Designing a nanobody against a NUDIX hydrolase

The target is a NUDIX hydrolase from Alphaproteobacteria: MTVPSNPAQPAERRQVAALPWRRGPEGIEILLVTSRETRRWVTPKGGRMAGRTDAESAAQEALEEAGIEGVIGETPVGAFRYLKVLKRRAPRWCVVALHALEVRIEHETWREQAERERAWVSREEAVRRVDEPDLKILIAAFEG

The starting nanobody, numbered sequentially along its chain, is: EVQLVESGGGLVQAGGSLRLSCVASGIIIRNRVMAWYRQPPGNERDWVATIYRRRTNYADSVKGRFTVSRDNAKNTLYLQMNSLEPEDTATYYCWDGEAEIWGQGTLVTVSS

Predicted starting complex, target first:
């Protein structure tokens, strides 16, 4: 039986994210952070910032959410979408452009430190921890 | 093939309670964004409740009266509806956000 289509928002919310990575002794490692409300493992992400490119916005989100800086790729490695859960409204699709960030600096204190955990994990473990199918594909394919 | 099958609808008097079930097949519902919607007669489909991991969220019109939950072992989503009123009359649909699929719906009629 066919039902009416999903009441998704007419204009999907656009976001940017950093995929923070480093070369560890056993291969590529990915840095993940927990989301504030659901405590799920995610890449640092947020809205596009006025006066910044998407890559600059993604780098800024990584600094604020994960306390990291490095070399950010200008061209996204891809995009993924996720359902944002809202307190008093239906969930909404967000489309997130993912920019690789080669991490050079990890700060000991940062803006959202009290609200988020961060963890370096293997690429395979990062695939297991994130929820979004498209993000799993992007991480699994990432080679640095 | 992914399917969602709702059950538990029926006729109930105002003030009563009813529990809806949504059995999923073809997917494992653990850790997925799932929701209940309802379509009152002659109206558009309205959001009722969302569950994701341990978080639940409700439309203001049902908060405090309805509870969404899931049993991962049975791969089943539930909607417990208490203190039902005639304006709760609707076809209730289970929705899986990631697959973007709906169940067939189960009719709830609340009589005064």
């Amino acid at each position: 039986m066919t039902v009416p289509s999903n009441p998704a928002q007419p204009a999907e919310r656009r976001q940017v994210a950093a995929l923070p990575w480093r070369r560890g002794p056993e291969g590529i490692e990915i840095l993940l952070v927990t989301s504030r409300e659901t405590r799920r493992w995610v890449t640092p992400k947020g809205g596009r910032m006025a006066g910044r490119t998407d890559a600059e916005s993604a780098a800024q989100e990584a600094l604020e959410e994960a306390g990291i800086e490095g070399v950010i790729g200008e061209t996204p490695v891809g995009a993924f979408r996720y359902l944002k859960v809202l307190k008093r409204r239906a969930p909404r699709w967000c489309v997130v452009a993912l920019h690789a960030l080669e991490v050079r600096i990890e700060h000991e204190t940062w803006r959202e430190q009290a609200e988020r955990e961060r963890a370096w994990v293997s690429r395979e473990e990062a695939v297991r921890r994130v929820d979004e199918p498209d993000l799993k594909i992007l991480i699994a394919a990432f080679e640095g | 093939e992914v399917q969602l099958v709702e059950s538990g609808g029926g006729l109930v008097q105002a003030g009563g309670s009813l529990r809806l079930s949504c059995v999923a097949s073809g997917i494992i519902i653990r850790n997925r964004v799932m929701a209940w919607y309802r379509q009152p007669p002659g109206n558009e489909r309205d959001w009722v409740a969302t569950i994701y991991r341990r978080r639940t969220n409700y439309a203001d019109s049902v908060k405090g009266r309805f509870t969404v939950s899931r049993d991962n072992a049975k791969n089943t989503l539930y909607l417990q509806m208490n203190s039902l009123e005639p304006e709760d009359t609707a076809t209730y649909y289970c929705w899986d956000g990631e697959a973007e699929i709906w169940g067939q719906g189960t009719l709830v009629t609340v009589s005064s």

Every structure and effect described here comes from computation, not measurement.

V33I+W95Q is expected to reduce affinity sharply relative to the starting nanobody, which remains the incumbent, or best design so far. The binder's V33 in CDR1 and W95 in CDR3 both rest on target L83 and P91, with V33 also reaching V85 and W95 reaching N6. The variant has no reliable pose. Exchanging a broad indole for a polar amide plausibly weakens this hydrophobic cluster, though the bulkier isoleucine may contribute.

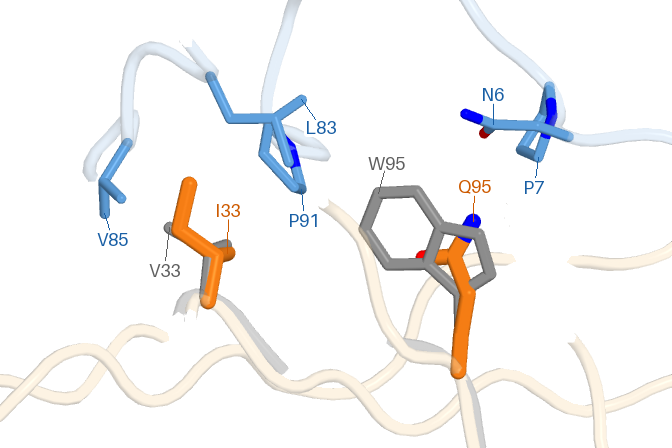
V33I+W95Q is overlaid on the earlier pose near target L83, V85 and P91, with old side chains gray, new ones orange and target residues blue. Dashes in these pictures mark polar contacts in a single prediction; the discussion ignores those that don't recur across predictions.

With R53Y+G97P, affinity is again expected to fall steeply, and the complex cannot be placed with confidence. Tyrosine cannot reproduce the salt bridge from R53 in CDR2 to target D131. G97 in CDR3 only grazes target L83 and W93, but proline could restrict the loop's backbone.

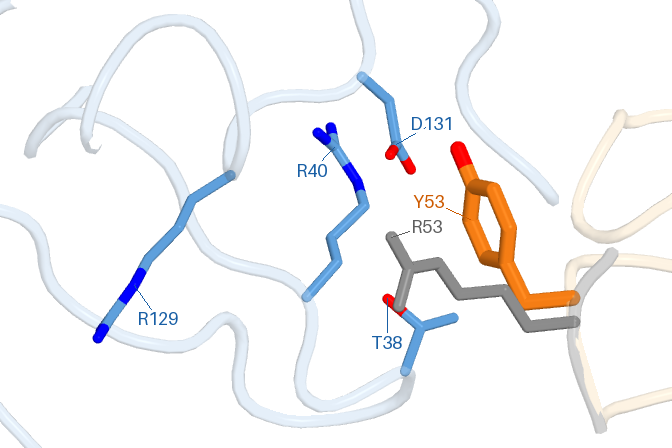
R53Y is overlaid on the earlier pose beside target R40 and D131.

N57M+E98V is expected to reduce affinity greatly. In the incumbent, N57 in CDR2 lies against target K87, while E98 in CDR3 brushes L83, W93 and P133. No dependable pose emerges once both become hydrophobic, and these modest contacts do not explain why.

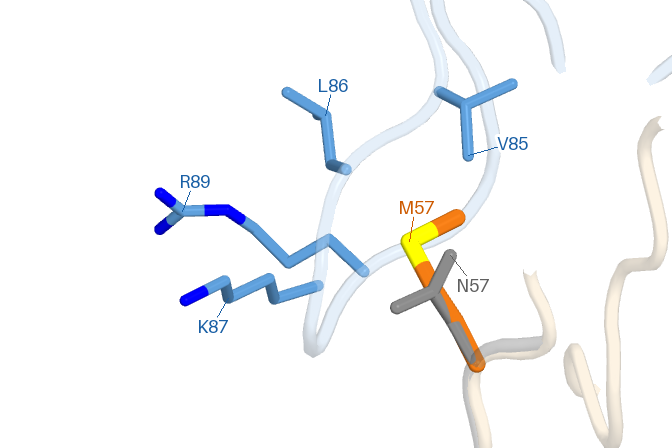
N57M is overlaid on the earlier pose near target L86 and K87.

A large loss of affinity is expected from W95F+E100D, although both replacements are conservative. E100 in CDR3 forms a salt bridge with target R81 and leans on W93. The variant's pose is uncertain, but a shorter acid and a smaller ring at binder position 95 may simply fall short of their partners.

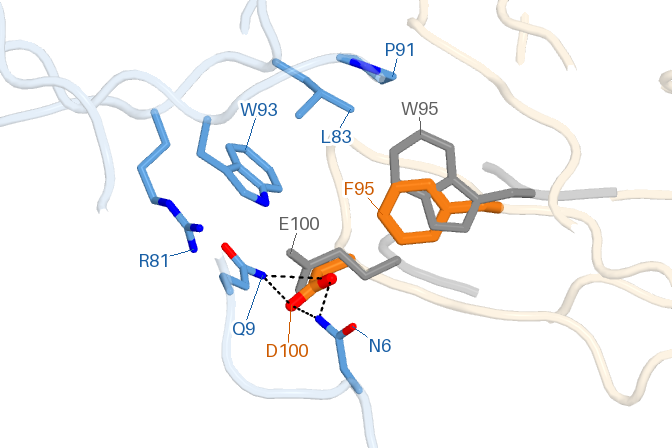
W95F+E100D is shown with target R81, L83, P91 and W93.

N31Q+R53V is also expected to reduce affinity severely, and gives no trustworthy pose. N31 in CDR1 has no persistent contact to lose, whereas valine removes the charge that pairs R53 with target D131. That is the more visible cost, but the two effects cannot be separated.

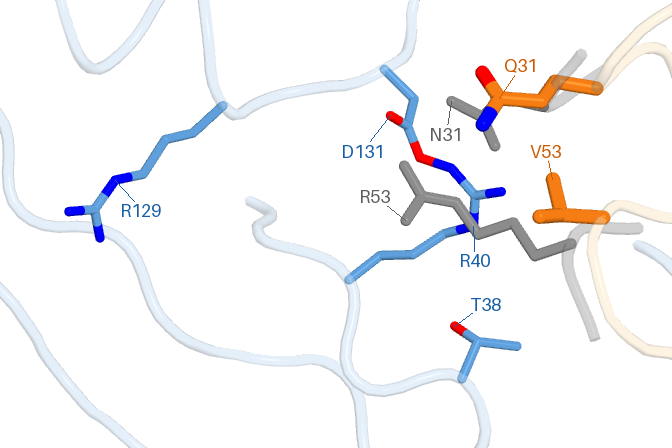
N31Q+R53V is shown near target T38, R40 and D131.

For T50I+E100H, the expectation is much lower affinity, with no settled binding mode. T50 in CDR2 fits against target V85 and P91, where isoleucine may be too large. Histidine meanwhile removes the acid facing target R81.

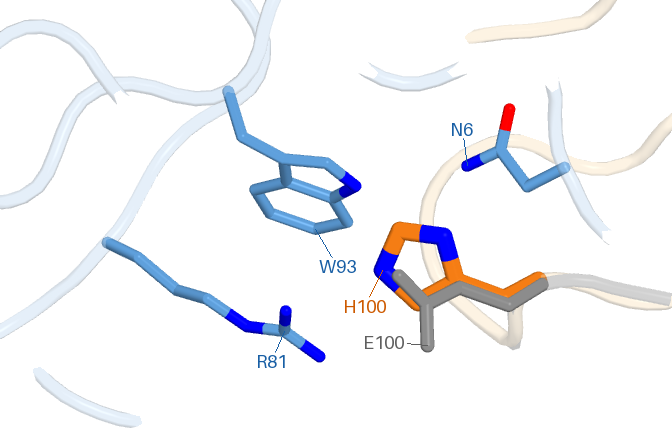
E100H is overlaid on the earlier pose beside target R81 and W93.

R53D+E100V is expected to leave affinity essentially unchanged, so the incumbent stays. Both original salt bridges go, and D53 finds no lasting partner, but V100 packs against target Q9 and W93 and makes a backbone hydrogen bond to Q9. Elsewhere, binder N57 and G97 gain hydrogen bonds to target L86 and W93, and framework D60 pairs with target R88, while T50 loses target V85 and R55 loses its bridge to target E37. The gains seem to offset the losses, so the bridges from positions 53 and 100 are not indispensable.

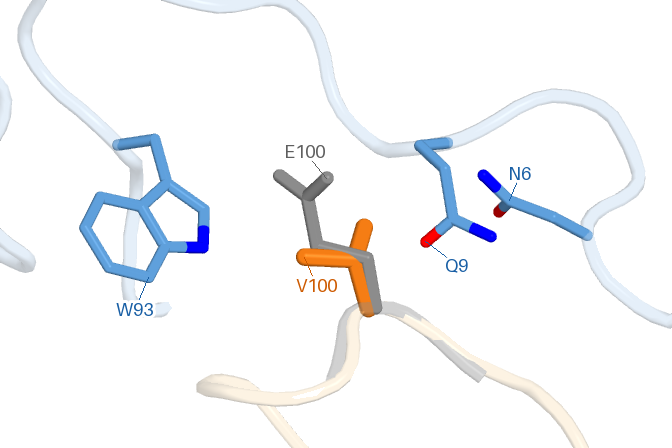
E100V is shown with target N6, Q9 and W93, with the old binder laid onto the new pose.

N57D+G97Y is expected to reduce affinity. D57 keeps the contact with target K87 and adds a hydrogen bond to the backbone of R88, while Y97 settles on target L83 and P91. The pose shifts, however, pulling binder V33 off target V85 and P91 and T50 off V85. The new ring may be competing for a surface that is already well covered.

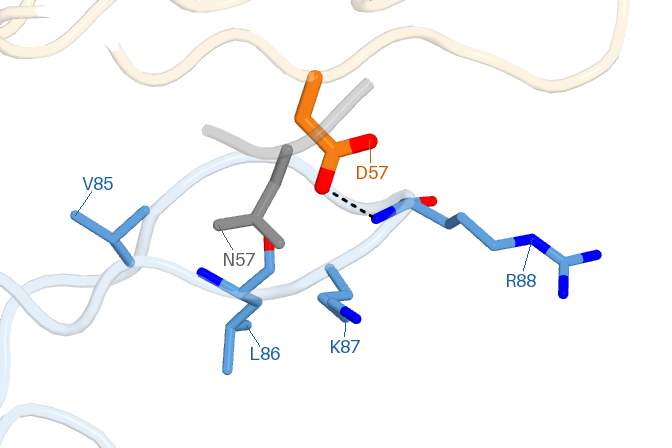
N57D is shown with target V85, L86, K87 and R88.

W95P+E100D is expected to cut affinity heavily, and no convincing pose is found. Proline offers little of the surface that tryptophan spreads over target L83 and P91, and aspartate again shortens the reach toward R81. Since E100D also accompanied W95F, neither design isolates the cost of losing the tryptophan.

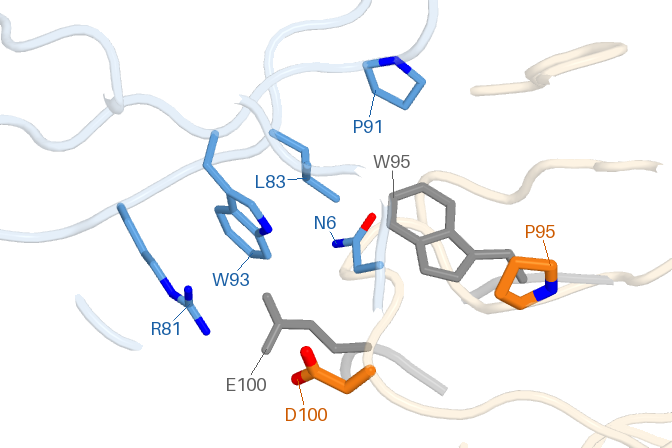
W95P+E100D is overlaid on the earlier pose near target R81, L83, P91 and W93.

R55L+Y58H, both in CDR2, is expected to enhance affinity and becomes the incumbent. R55 gives up its salt bridge to target E37, and the leucine packs instead on T38 and V85. Position 58 stays peripheral, going from a light touch on target K87 and R88 to K87 alone, while binder N57 gains a hydrogen bond to the backbone of target L86. Extending the nonpolar cover over V85 plausibly outweighs the lost ion pair, although H58 may share the credit.

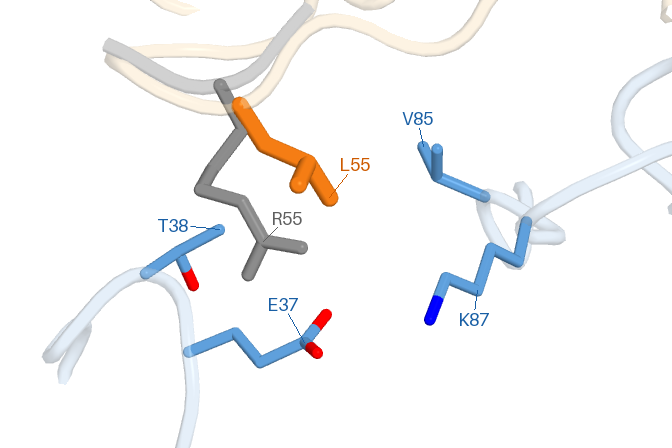
R55L is shown with target E37, T38, V85 and K87.

Against this new incumbent, N57H+G97Y is expected to reduce affinity substantially. H57 lies against target L86 and K87 but lacks the asparagine's hydrogen bond. Y97 again occupies target L83 and P91, and again the pose moves. Framework W102 gains target P7, but binder T50, R53 and L55 lose target V85, R40 and T38, respectively. A shift with both partners makes the tyrosine the likelier cause.

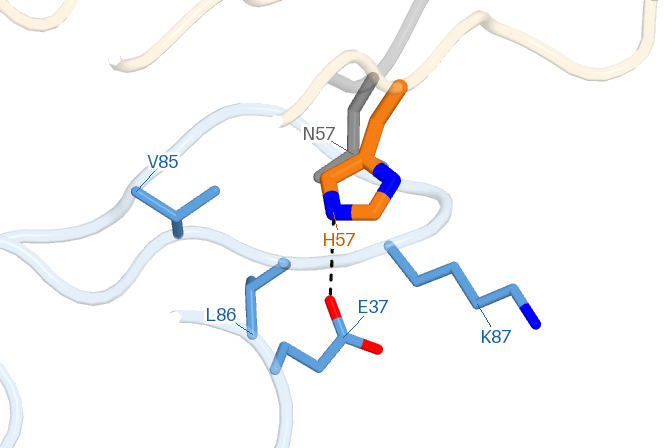
N57H is shown with target E37, V85, L86 and K87.

Affinity is expected to drop sharply with V33Y+Y52R, for which no pose is credible. Y52 in CDR2 packs on target T38, R40 and V85 and hydrogen bonds to R40 and D131. Arginine would bring a positive charge beside R40, while tyrosine at binder position 33 probably crowds the space that valine fills.

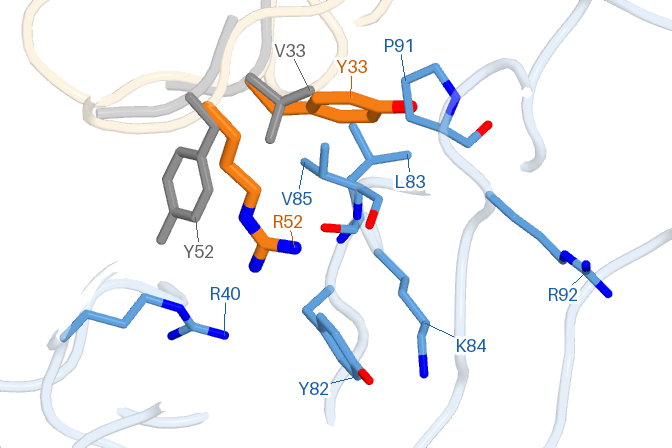
V33Y+Y52R is overlaid on the earlier pose near target R40, L83, V85 and P91.

Y52H+E98Y is expected to enhance affinity, and both replacements are carried forward. The smaller H52 retains packing on target R40 and V85 and the hydrogen bond to D131, giving up the T38 contact and the bond to R40. Where E98 made only glancing contact, Y98 packs on target Y82, L83, W93 and P133 and hydrogen bonds to the backbone of L83. Binder N31 also comes to rest on target D131. An aromatic ring filling this largely hydrophobic patch is the most apparent gain, though it is not tested alone.

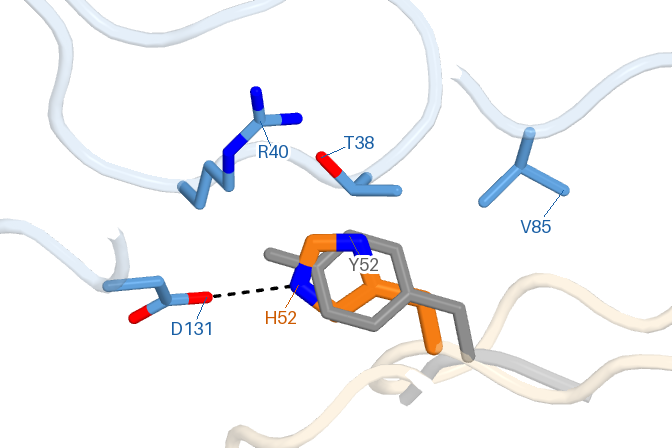
Y52H is shown with target T38, R40, V85 and D131.

R54S+N57K is expected to reduce affinity by a wide margin. Neither residue at position 54 in CDR2 holds a steady contact. K57 forms a salt bridge with target E37 and packs on V85 and K87, but the hydrogen bond to L86 disappears. Binder L55 gains target E37, while H52 loses V85. The new ion pair apparently cannot compensate for this rearrangement.

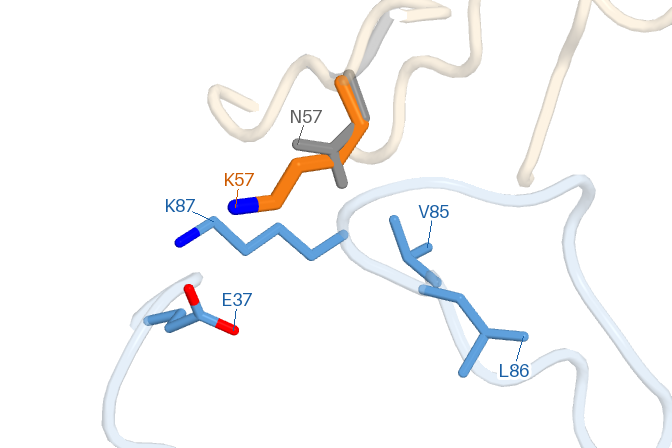
N57K is shown with target E37, V85, L86 and K87.

From R54Q+W95Y, a steep decline in affinity is expected. Q54 gains packing on target T38 and a hydrogen bond to its backbone. But whereas W95 covers target V3, L83 and P91 in the incumbent, Y95 makes no stable contact, and binder H52 again slips off target V85. This suggests that an aromatic ring alone is insufficient at position 95, and that the indole's size and shape matter.

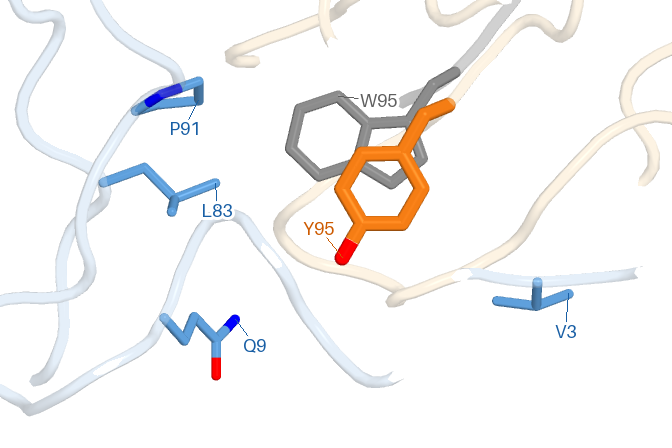
W95Y is shown with target V3, Q9, L83 and P91.

R32L+V33H, both in CDR1, is expected to reduce affinity greatly and leaves the pose unresolved. R32 only skims target P133, so suspicion falls on the histidine, a larger and more polar group facing target L83, V85 and P91.

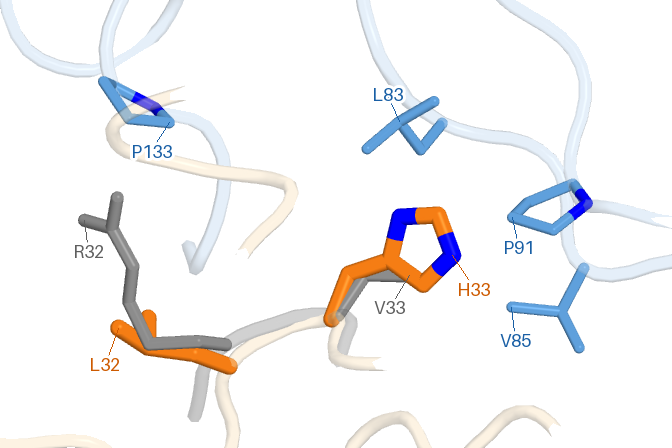
R32L+V33H is overlaid on the earlier pose near target L83, V85, P91 and P133.

Much lower affinity is likewise expected for V33H+Y98D, again without a reliable pose. Along with the same histidine, it puts a short acid where the tyrosine covers target Y82, L83, W93 and P133. Both replacements probably erode the packing around L83.

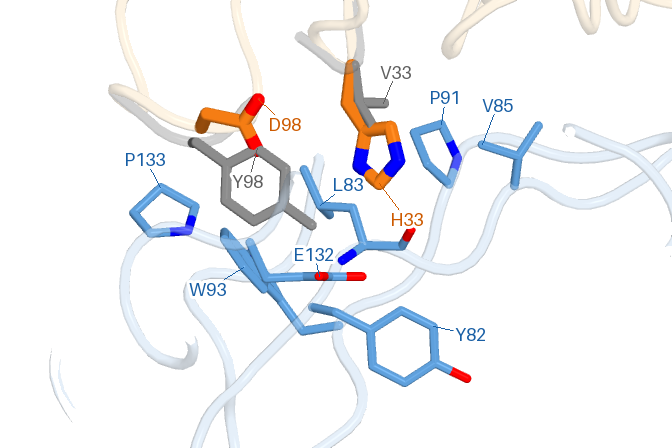
V33H+Y98D is overlaid on the earlier pose near target Y82, L83, V85 and W93.

R53V+E100K is expected to reduce affinity drastically. V53 preserves the arginine's packing on target T38 and R40 but not its bridge to D131, and binder H52 loses its hydrogen bond to D131 too. K100 puts a positive charge near target R81, turning attraction into likely repulsion. Unlike R53D+E100V, this pair gains no compensating contacts.

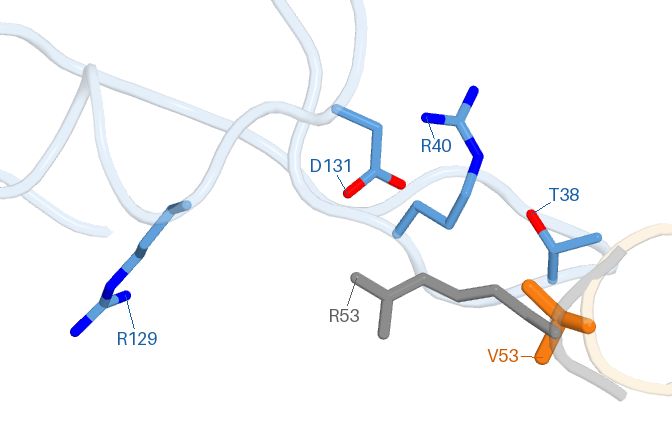
R53V is shown with target T38, R40, R129 and D131.

The best design overall carries Y52H+R55L+Y58H+E98Y. It has a confidently modelled interface and is expected to have much higher affinity than the starting nanobody.

Its sequence is: EVQLVESGGGLVQAGGSLRLSCVASGIIIRNRVMAWYRQPPGNERDWVATIHRRLTNHADSVKGRFTVSRDNAKNTLYLQMNSLEPEDTATYYCWDGYAEIWGQGTLVTVSS

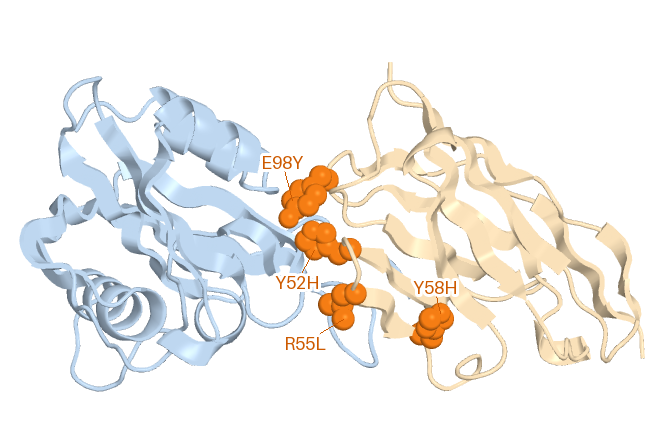
The final complex is shown with the target pale blue, the binder pale orange and the side chains that differ from the start as orange spheres.

The predictions favor a binder that closely covers the target's hydrophobic L83, V85 and P91, using compact V33 and T50 and a full-sized W95. They favor extending that cover with leucine at binder position 55, against target T38 and V85, and tyrosine at 98, against target Y82, L83, W93 and P133. Framework W47 lies along target R88 to A90, and Y37 and W102 meet target V3.

Around this core, the favored polar residues are binder H52 and R53 at target D131, N57 at the backbone of target L86, D60 at target R88 and E100 at target R81. Salt bridges can be traded when other contacts replace them, but adding one does not guarantee higher predicted affinity.

The predictions argue against enlarging binder position 33, replacing W95, N57 or G97, and placing positive charge beside target R40 or R81. Above all, they disfavor new contacts that come at the expense of packing on target V85. Because the replacements all come in pairs, these preferences at individual positions remain inferences.